# Fitting a nanobody to a DUF4160 protein

How do you grip a surface that is both charged and oily? This site on a DUF4160 domain-containing protein from Bacteroidota mixes acidic and basic side chains with aromatic rings, spread across strands and loops. A binder has to cover the nonpolar parts while compensating any polar group it pulls away from water.

The target sequence: MPVILRIKGFRFFFYSDEGFEPIHIHIEKAEKRGKIWLEPEYREDYLYGFTVGEVKDIRKIIDENIETLKSAWYEYFK

The starting binder, a nanobody (VHH): QLQLQESGPGLVKPSETLSLTCTVSGGSDSGIWPSDGWIRQPPGKGLEWIGHISYSGNPFYNPSLENRVTISVDTSKNQFSLKLSSVTAADTAVYYCAREDYYDDEDGLKSRLYRGQGTLVTVSS

The two are predicted to dock like this:
């Protein structure tokens, strides 16, 4: 599983066997797990265990790094 | 170990509704898992994501199928289902149910996608 970003204790990654799904990103911090769709727009699939503040941080990090995340996905699954 | 089994008719007439059920057994008793969903593989082609439902109850469907797909969950029976309406020969495929679920690893709690063995559904004119 390629880890794309490590920021504020979050890991942003995708699984190598999910390339048939629309572009998305998984988030991990300790036992907390999330999945967010990146196209056509930011849409939360699930965010398990994260605090409200952490959810806001995740959104901001994704917004600030969206092109890096998308580029990594398309390069890996090309 | 977690096991998924597809069930439903192997033959469906054009214009009718394809209906499959996935029965999950052998999983953890945690009662929480990220998602339940469906994937298919048409003959000679790659895997195509159909859609899934997250544990929060939100469905997500492949846009190419969006108006024809419904995925439902029955937690009391540990089952989830696929309905694909108005089928044509293009919908002939091996259909897999799938669950993203947690497992314990030496490095902590992880998740992975578990798939059933697949069931061939043929749409016959």
């Amino acid at each position: 599983m390629p880890v794309i970003l490590r920021i504020k204790g979050f890991r942003f990654f995708f699984y190598s066997d999910e390339g048939f799904e629309p572009i998305h990103i998984h988030i991990e911090k300790a036992e907390k797990r999330g999945k967010i769709w990146l196209e056509p727009e930011y849409r939360e699939d699930y965010l398990y265990g994260f605090t409200v503040g952490e959810v806001k941080d995740i959104r901001k990090i994704i917004d600030e790094n969206i092109e890096t995340l998308k580029s990594a996905w398309y390069e890996y699954f090309k | 170990q977690l096991q998924l089994q597809e069930s439903g008719p192997g033959l469906v007439k054009p214009s009718e509704t394809l209906s499959l059920t996935c029965t999950v057994s052998g999983g953890s008793d945690s009662g929480i898992w990220p998602s339940d969903g469906w994937i298919r593989q048409p003959p000679g082609k790659g895997l195509e994501w159909i859609g899934h439902i997250s544990y929060s109850g939100n469905p997500f469907y492949n846009p190419s199928l969006e108006n024809r797909v419904t995925i439902s969950v029955d937690t009391s029976k540990n089952q989830f289902s696929l309905k694909l309406s108005s089928v044509t020969a293009a919908d002939t495929a091996v259909y897999y149910c799938a669950r993203e679920d947690y497992y314990d690893d030496e490095d902590g709690l992880k998740s992975r996608l578990y798939r059933g063995q697949g069931t061939l559904v043929t749409v016959s004119s």

Every structure and binding effect here is predicted, and none has been measured. Residues are numbered sequentially along each chain, not by an antibody scheme. Each mutant is built on and compared with the parent, meaning the best design so far. Mutations are always in the binder, whose variable loops are called CDR1, CDR2 and CDR3.

1. Is it true that Y55L+Y102V would leave binding unaffected? No, predicted binding drops. Tyrosines in CDR2 and CDR3 give way to smaller aliphatic side chains, losing their rings and hydroxyls. Neither the starting design nor this mutant can be placed reliably on the target, so contacts cannot explain the loss, and either mutation could be responsible.

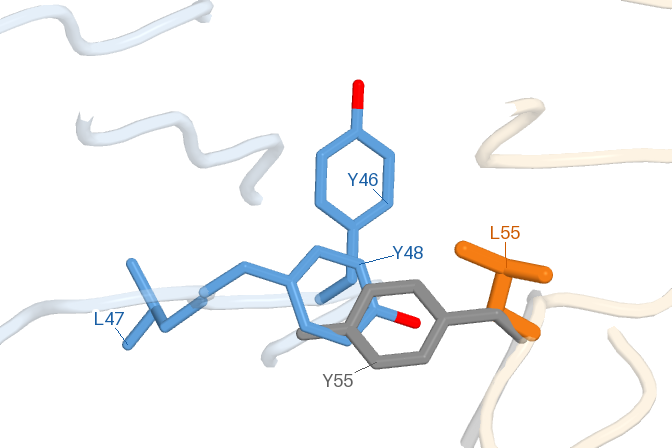
Y55L near target Y46, L47 and Y48, with the old side chain in gray, the new one in orange and target residues in blue. In every panel, a dashed line is a polar contact in that particular model; the text goes by what most predictions agree on, which may be fewer bonds.

2. Does Y55R hurt binding? No, predicted binding is essentially unchanged. A flexible, positively charged side chain replaces the aromatic one in CDR2, but how the nanobody sits on the target remains uncertain. The starting design stays the parent.

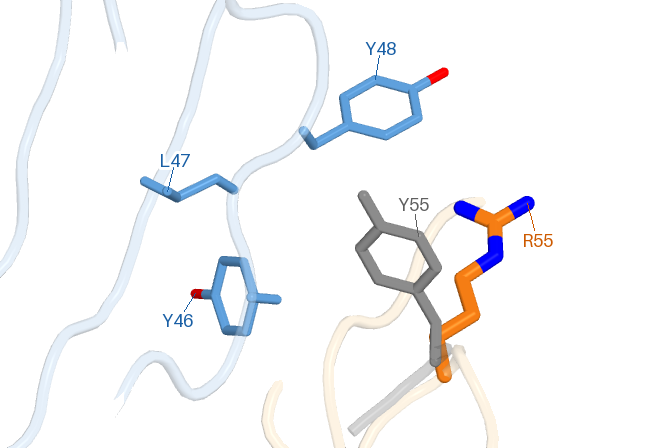
Y55R beside target Y46, L47 and Y48.

3. Gain, loss or no change from H52I? A predicted loss. Isoleucine replaces a polar CDR2 ring with a branched hydrocarbon that cannot form hydrogen bonds. That may matter, but without a dependable model of either complex, no particular lost bond can be blamed.

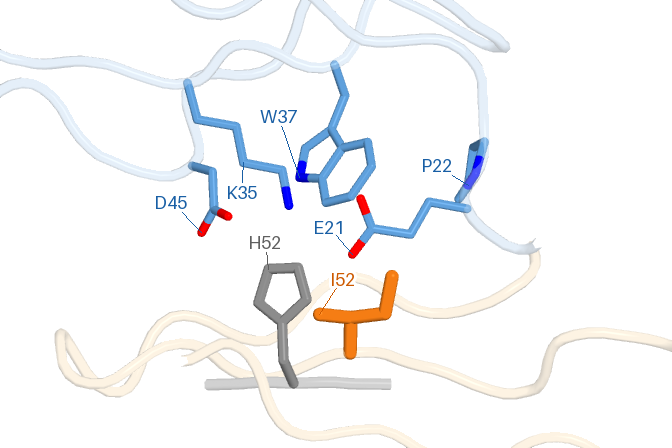
H52I among target E21, P22, K35, W37 and D45.

4. In which direction does P34D+K110D push binding? Downward, by prediction. CDR1 loses a rigid proline, CDR3 loses a positive charge, and both become more acidic. The binding geometry is still unresolved, and the effects of the two mutations cannot be separated.

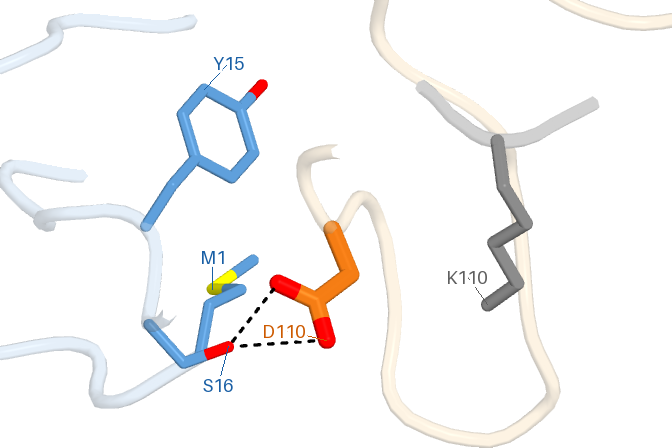
K110D near target M1, Y15 and S16, with the old binder laid onto the new pose.

5. Is the F60Y+S111D mutant a stronger binder? No, it is predicted to be weaker. It adds a hydroxyl to a CDR2 ring and a negative charge to CDR3. There are no trustworthy contacts to tell us which addition is unwelcome, and neither is kept.

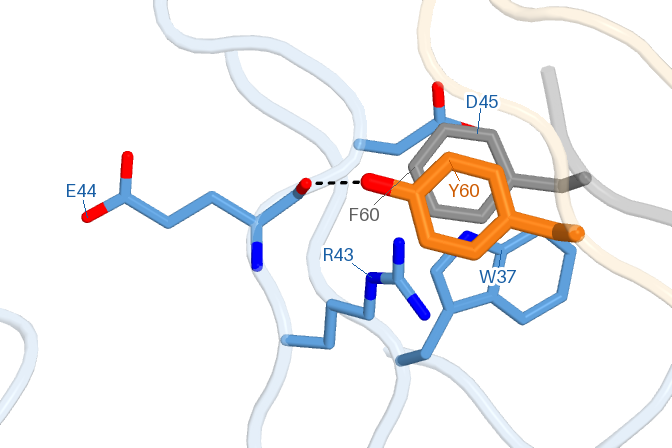
F60Y with target W37, R43, E44 and D45.

6. Does binding get worse or better with I32M? Most likely neither, according to the prediction. This CDR1 side chain stays hydrophobic while becoming longer and more flexible, and the nanobody still has no well-defined seat on the target.

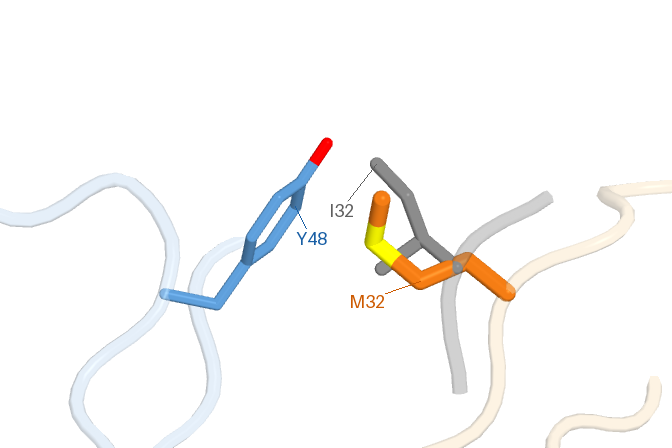
I32M next to target Y48.

7. Is it true that E100R would leave binding unaffected? No, predicted binding rises sharply. The complex can now be modelled with confidence, and the new CDR3 arginine forms salt bridges with target D17, E18 and E21 while resting against E18. The likely explanation is that this acidic loop repels glutamate, so reversing the charge turns repulsion into attraction. The E100R mutant becomes the parent.

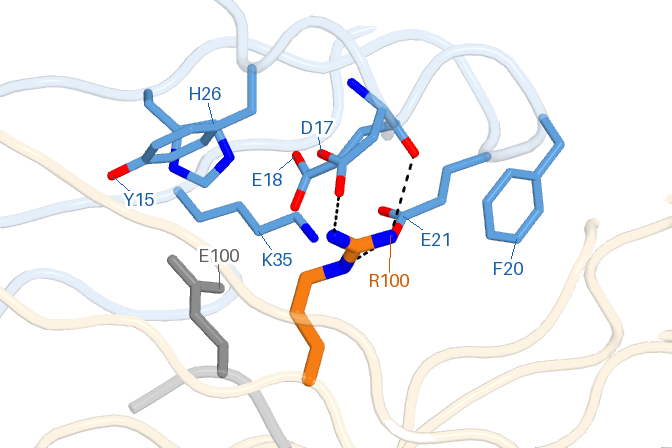
E100R with target D17, E18, E21 and their neighbors.

8. Does S56I+K110F hurt binding? No, computed binding is about the same. Before and after, binder position 56 only grazes target D45, and position 110 only grazes target Y15. Extra hydrophobic surface probably earns little where so little of it meets the target. Elsewhere, binder S54 loses its hydrogen bond to target D45 and binder Y55 leaves target Y48, at no evident net cost.

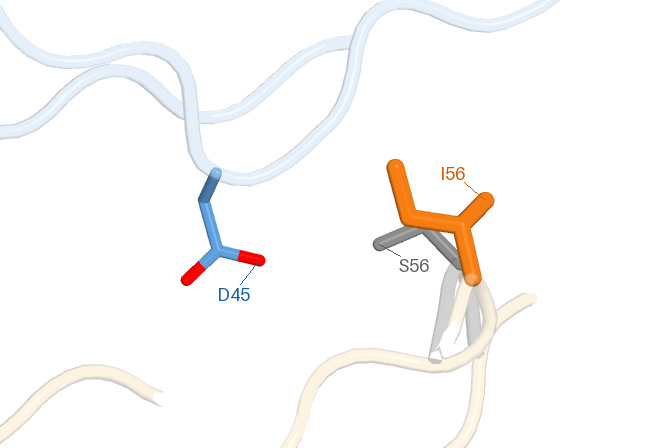
S56I beside target D45.

9. Gain, loss or no change from Y102W? A large predicted loss. In CDR3, Y102 nestles against target Y15, E18 and H26 and hydrogen-bonds to E18 and K35. Tryptophan lies against target R33 instead, and the whole binder shifts. New contacts appear, including binder P34 with target Y46, but binder W33 leaves target R33 and Y48, and binder S54 lets go of target D45. The larger ring, lacking a hydroxyl, seems a poor match for tyrosine's partly polar niche.

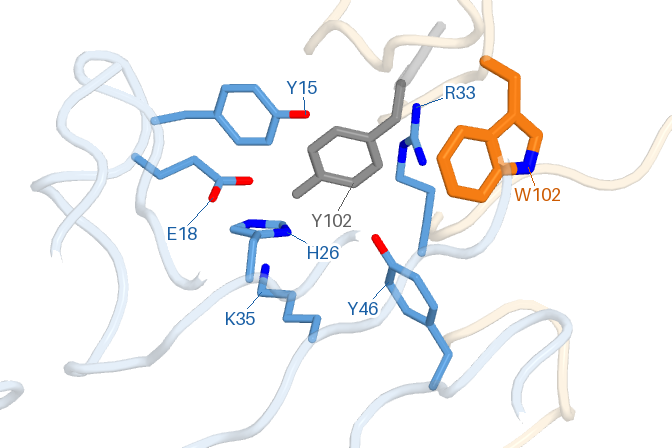
Y102W among target Y15, E18, H26, R33, K35 and Y46.

10. In which direction does L109Q push binding? Nowhere; predicted binding stays put. The CDR3 leucine touches target M1, F13, Y15, E28 and R33, whereas glutamine keeps only R33. Meanwhile, binder S54 gains a hydrogen bond to the backbone of target D45, and binder Y55 loses target Y48. There may be some compensation, but the contacts do not readily explain why so much packing is dispensable. The parent keeps its leucine.

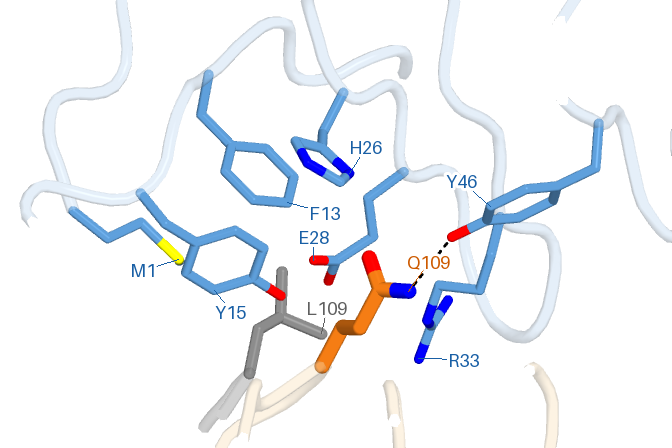
L109Q with target M1, F13, Y15, E28, R33 and their neighbors.

11. Is the S56R mutant a stronger binder? No, it is expected to bind about as well. Serine only brushes target D45, while the longer arginine reaches target Y46. Binder S54 also loses its hydrogen bond to target D45. These changes may cancel, or this CDR2 position may simply matter little.

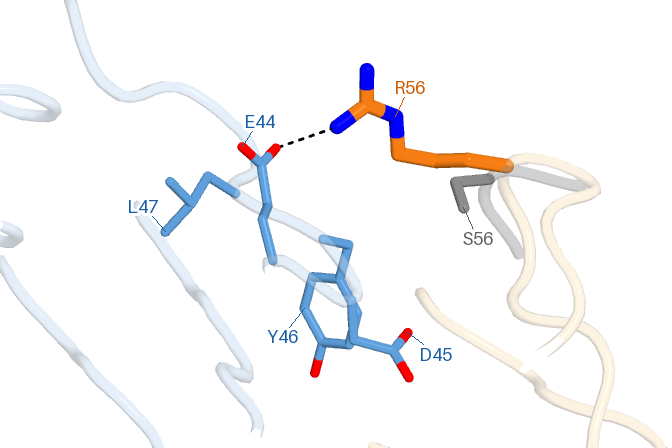
S56R alongside target E44, D45, Y46 and L47.

12. Does binding get worse or better with F60L? Much worse, the prediction says. The CDR2 phenylalanine lies against target W37, R43, E44 and D45, and leucine retains all but E44. That is a modest change for such a large penalty. A plausible reading is that a broad, flat ring fits against the tryptophan and the adjoining strand far better than a branched side chain does.

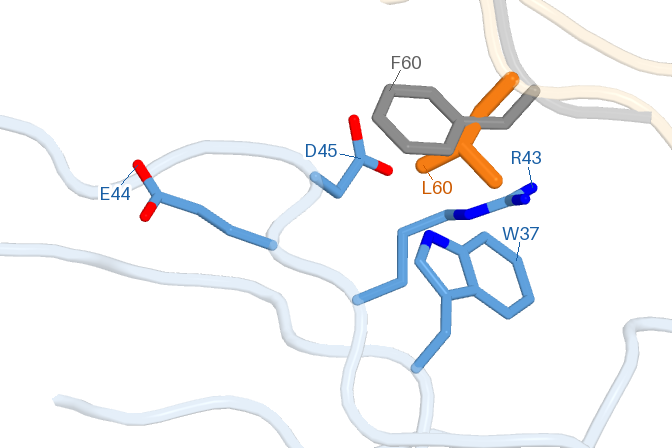
F60L with target W37, R43, E44 and D45.

13. Is it true that R100K would leave binding unaffected? Yes, predicted binding is essentially unaffected. Lysine preserves the salt bridges to target D17 and E18 and the packing against E18, although it gives up E21. This suggests that positive charge at the acidic loop matters more than arginine's particular shape. The parent retains R100.

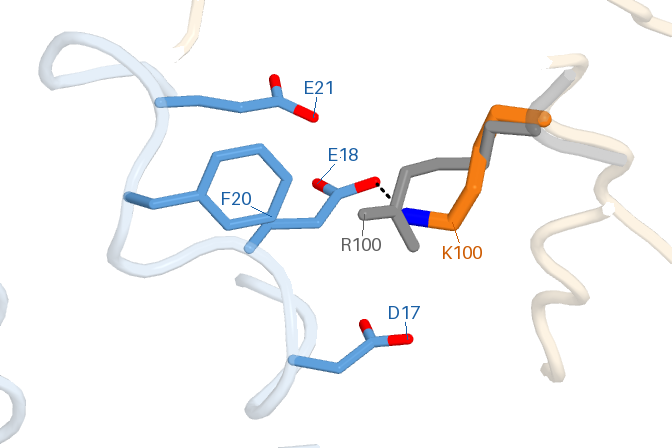
R100K beside target D17, E18, F20 and E21.

14. Does F60R hurt binding? Yes, it lowers predicted binding. Arginine still touches target W37, reaches P22 and hydrogen-bonds to the backbone of E39. However, it abandons the ring's packing along target R43, E44 and D45 and brings a positive charge close to R43. Other contacts rearrange: binder I32 and P34 meet target Y48 and Y46, for example, while binder W33 and I39 lose their packing. The gains apparently fail to cover the missing ring and the likely repulsion.

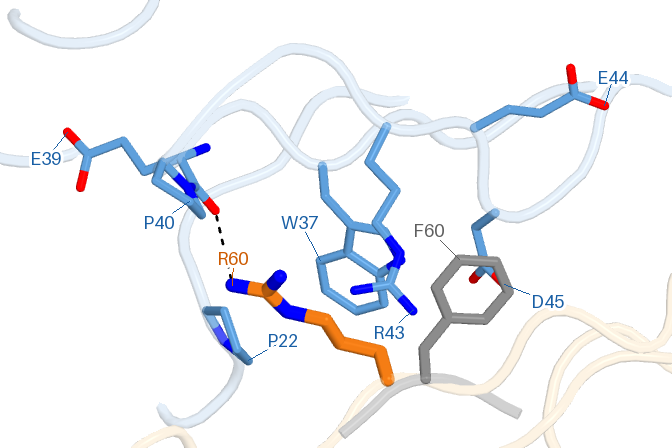
F60R among target P22, W37, E39, R43 and their neighbors.

15. Gain, loss or no change from R100K+Y102N? A steep loss in computed binding. Lysine again pairs with target D17 and E18, but the short asparagine only skims target Y15 and Y46, forfeiting tyrosine's packing and hydrogen bonds. Since R100K alone is tolerated, Y102N is the probable cause. With both a larger ring and a smaller polar group faring badly, position 102 appears to need tyrosine's combination of shape and hydroxyl.

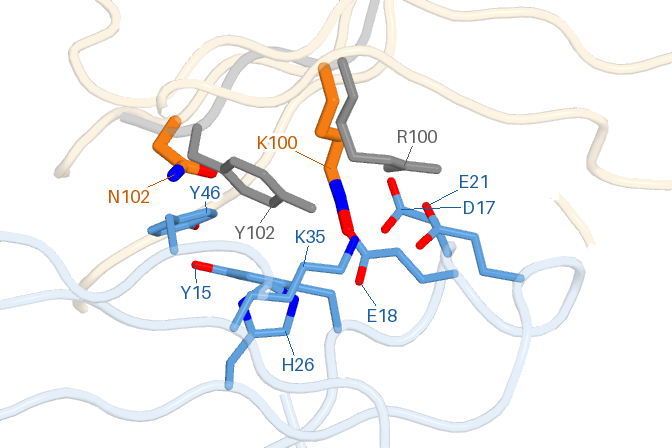
R100K+Y102N with target Y15, D17, E18, E21, H26, K35 and Y46.

16. In which direction does S54N+G108S push binding? Upward, by prediction. In CDR2, S54 already hydrogen-bonds to target D45, but asparagine engages both that residue's side chain and its backbone. The backbone of binder P59 also gains a hydrogen bond to target R43, while binder Y55 slips off target Y48. Position 108 in CDR3 has no lasting target contact in either form. That points toward N54, though this pair alone cannot settle the credit. Both mutations join E100R in the new parent.

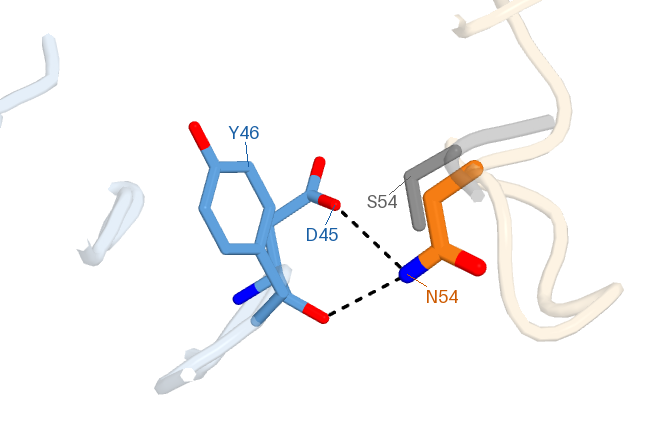
S54N next to target D45 and Y46.

17. Is the N54S mutant a stronger binder? No, it is modelled as weaker. Serine keeps the hydrogen bond to the side chain of target D45 but loses the one to its backbone. Because binder S108 stays in place, this reversal isolates a benefit from N54. Serine does reach that backbone in some other mutants, so the longer amide's advantage may lie in holding both parts of the aspartate more comfortably.

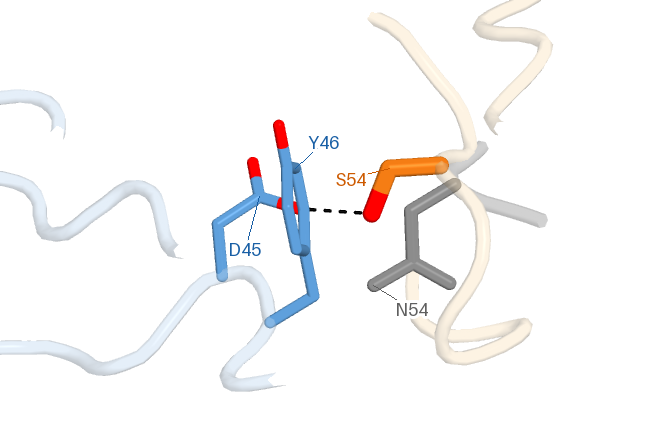
N54S next to target D45 and Y46.

18. Does binding get worse or better with W33L? Better, according to the prediction. The binder's CDR1 tryptophan rests on target R33 and Y48, and leucine keeps both while adding Y46. Binder Y102 loses its packing with target E18 and Y46 and its hydrogen bond to K35, yet the balance is favorable. The smaller side chain may settle more neatly against the target's tyrosines. W33L is carried into the parent.

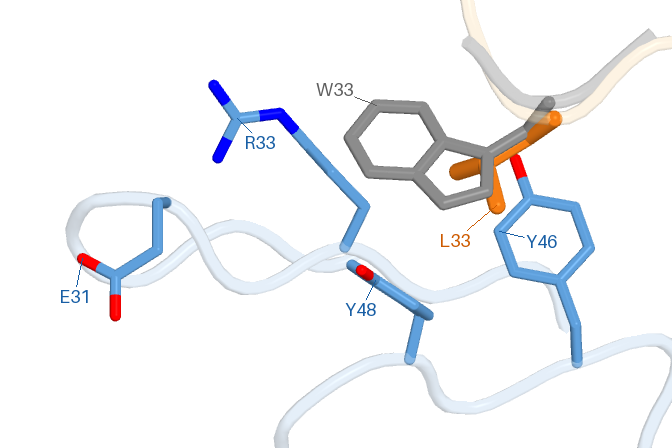
W33L among target E31, R33, Y46 and Y48.

19. Is it true that R100Q would leave binding unaffected? No, predicted binding falls. In this parent, arginine forms salt bridges with target D17, E18 and E21, leans on E18 and hydrogen-bonds to the backbone of D17. Neutral glutamine makes only glancing contact with target E18 and E21. Together with the tolerance for lysine, this suggests that the acidic loop needs a positive partner and that polarity alone is not enough.

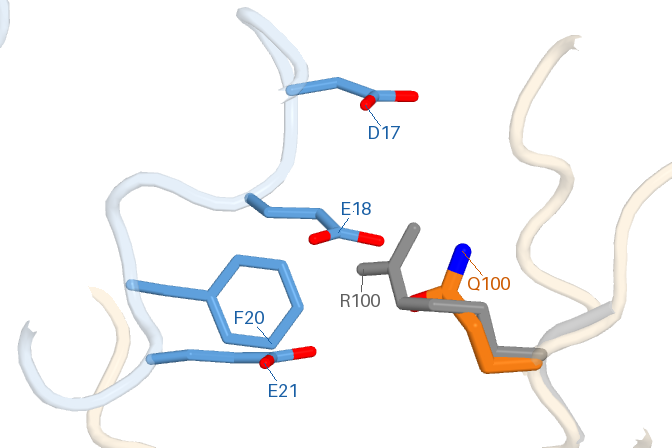
R100Q beside target D17, E18, F20 and E21.

The best design overall is mutant 18, which carries W33L+S54N+E100R+G108S. It has a confidently modelled interface and is predicted to bind far better than the starting nanobody.

Its sequence: QLQLQESGPGLVKPSETLSLTCTVSGGSDSGILPSDGWIRQPPGKGLEWIGHINYSGNPFYNPSLENRVTISVDTSKNQFSLKLSSVTAADTAVYYCARRDYYDDEDSLKSRLYRGQGTLVTVSS

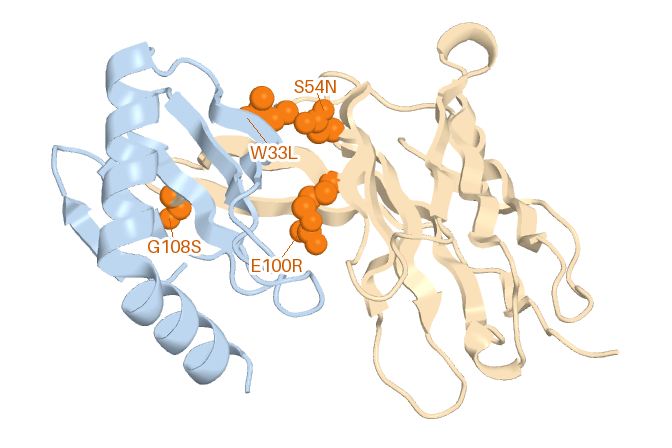
The whole final complex, with the target in pale blue, the binder in pale orange and the side chains that differ from the start as orange spheres.

So what does this target want from a binder? Above all, the predictions favor a positive charge at binder position 100, facing the target's acidic D17, E18 and E21. Arginine and lysine serve about equally. They also favor tyrosine at 102, lying against target Y15 and H26 and hydrogen-bonding to E18, and phenylalanine at 60, covering target W37 and the strand from R43 to D45. Asparagine at 54 suits target D45, and leucine at 33 suits the patch formed by target R33, Y46 and Y48.

Other residues support these in the final model. Binder H52 hydrogen-bonds to target D45, and binder D104 forms a salt bridge with target R33. The binder's framework residues I39, L47 and W49 gather around target F20, although neither their contribution nor that of D104 is tested by mutation. Binder positions 56, 109 and 110 tolerate the substitutions tried on the E100R parent, and S108 has no demonstrated benefit of its own.

The predictions argue against glutamate or glutamine at 100, tryptophan or asparagine at 102, and leucine or arginine at 60. Extra bulk at the fringe of the interface brings no computed gain. The favored design matches the acidic loop's charge, preserves the rings at 60 and 102, and uses side chains of the right reach and shape along the target strand from D45 to Y48.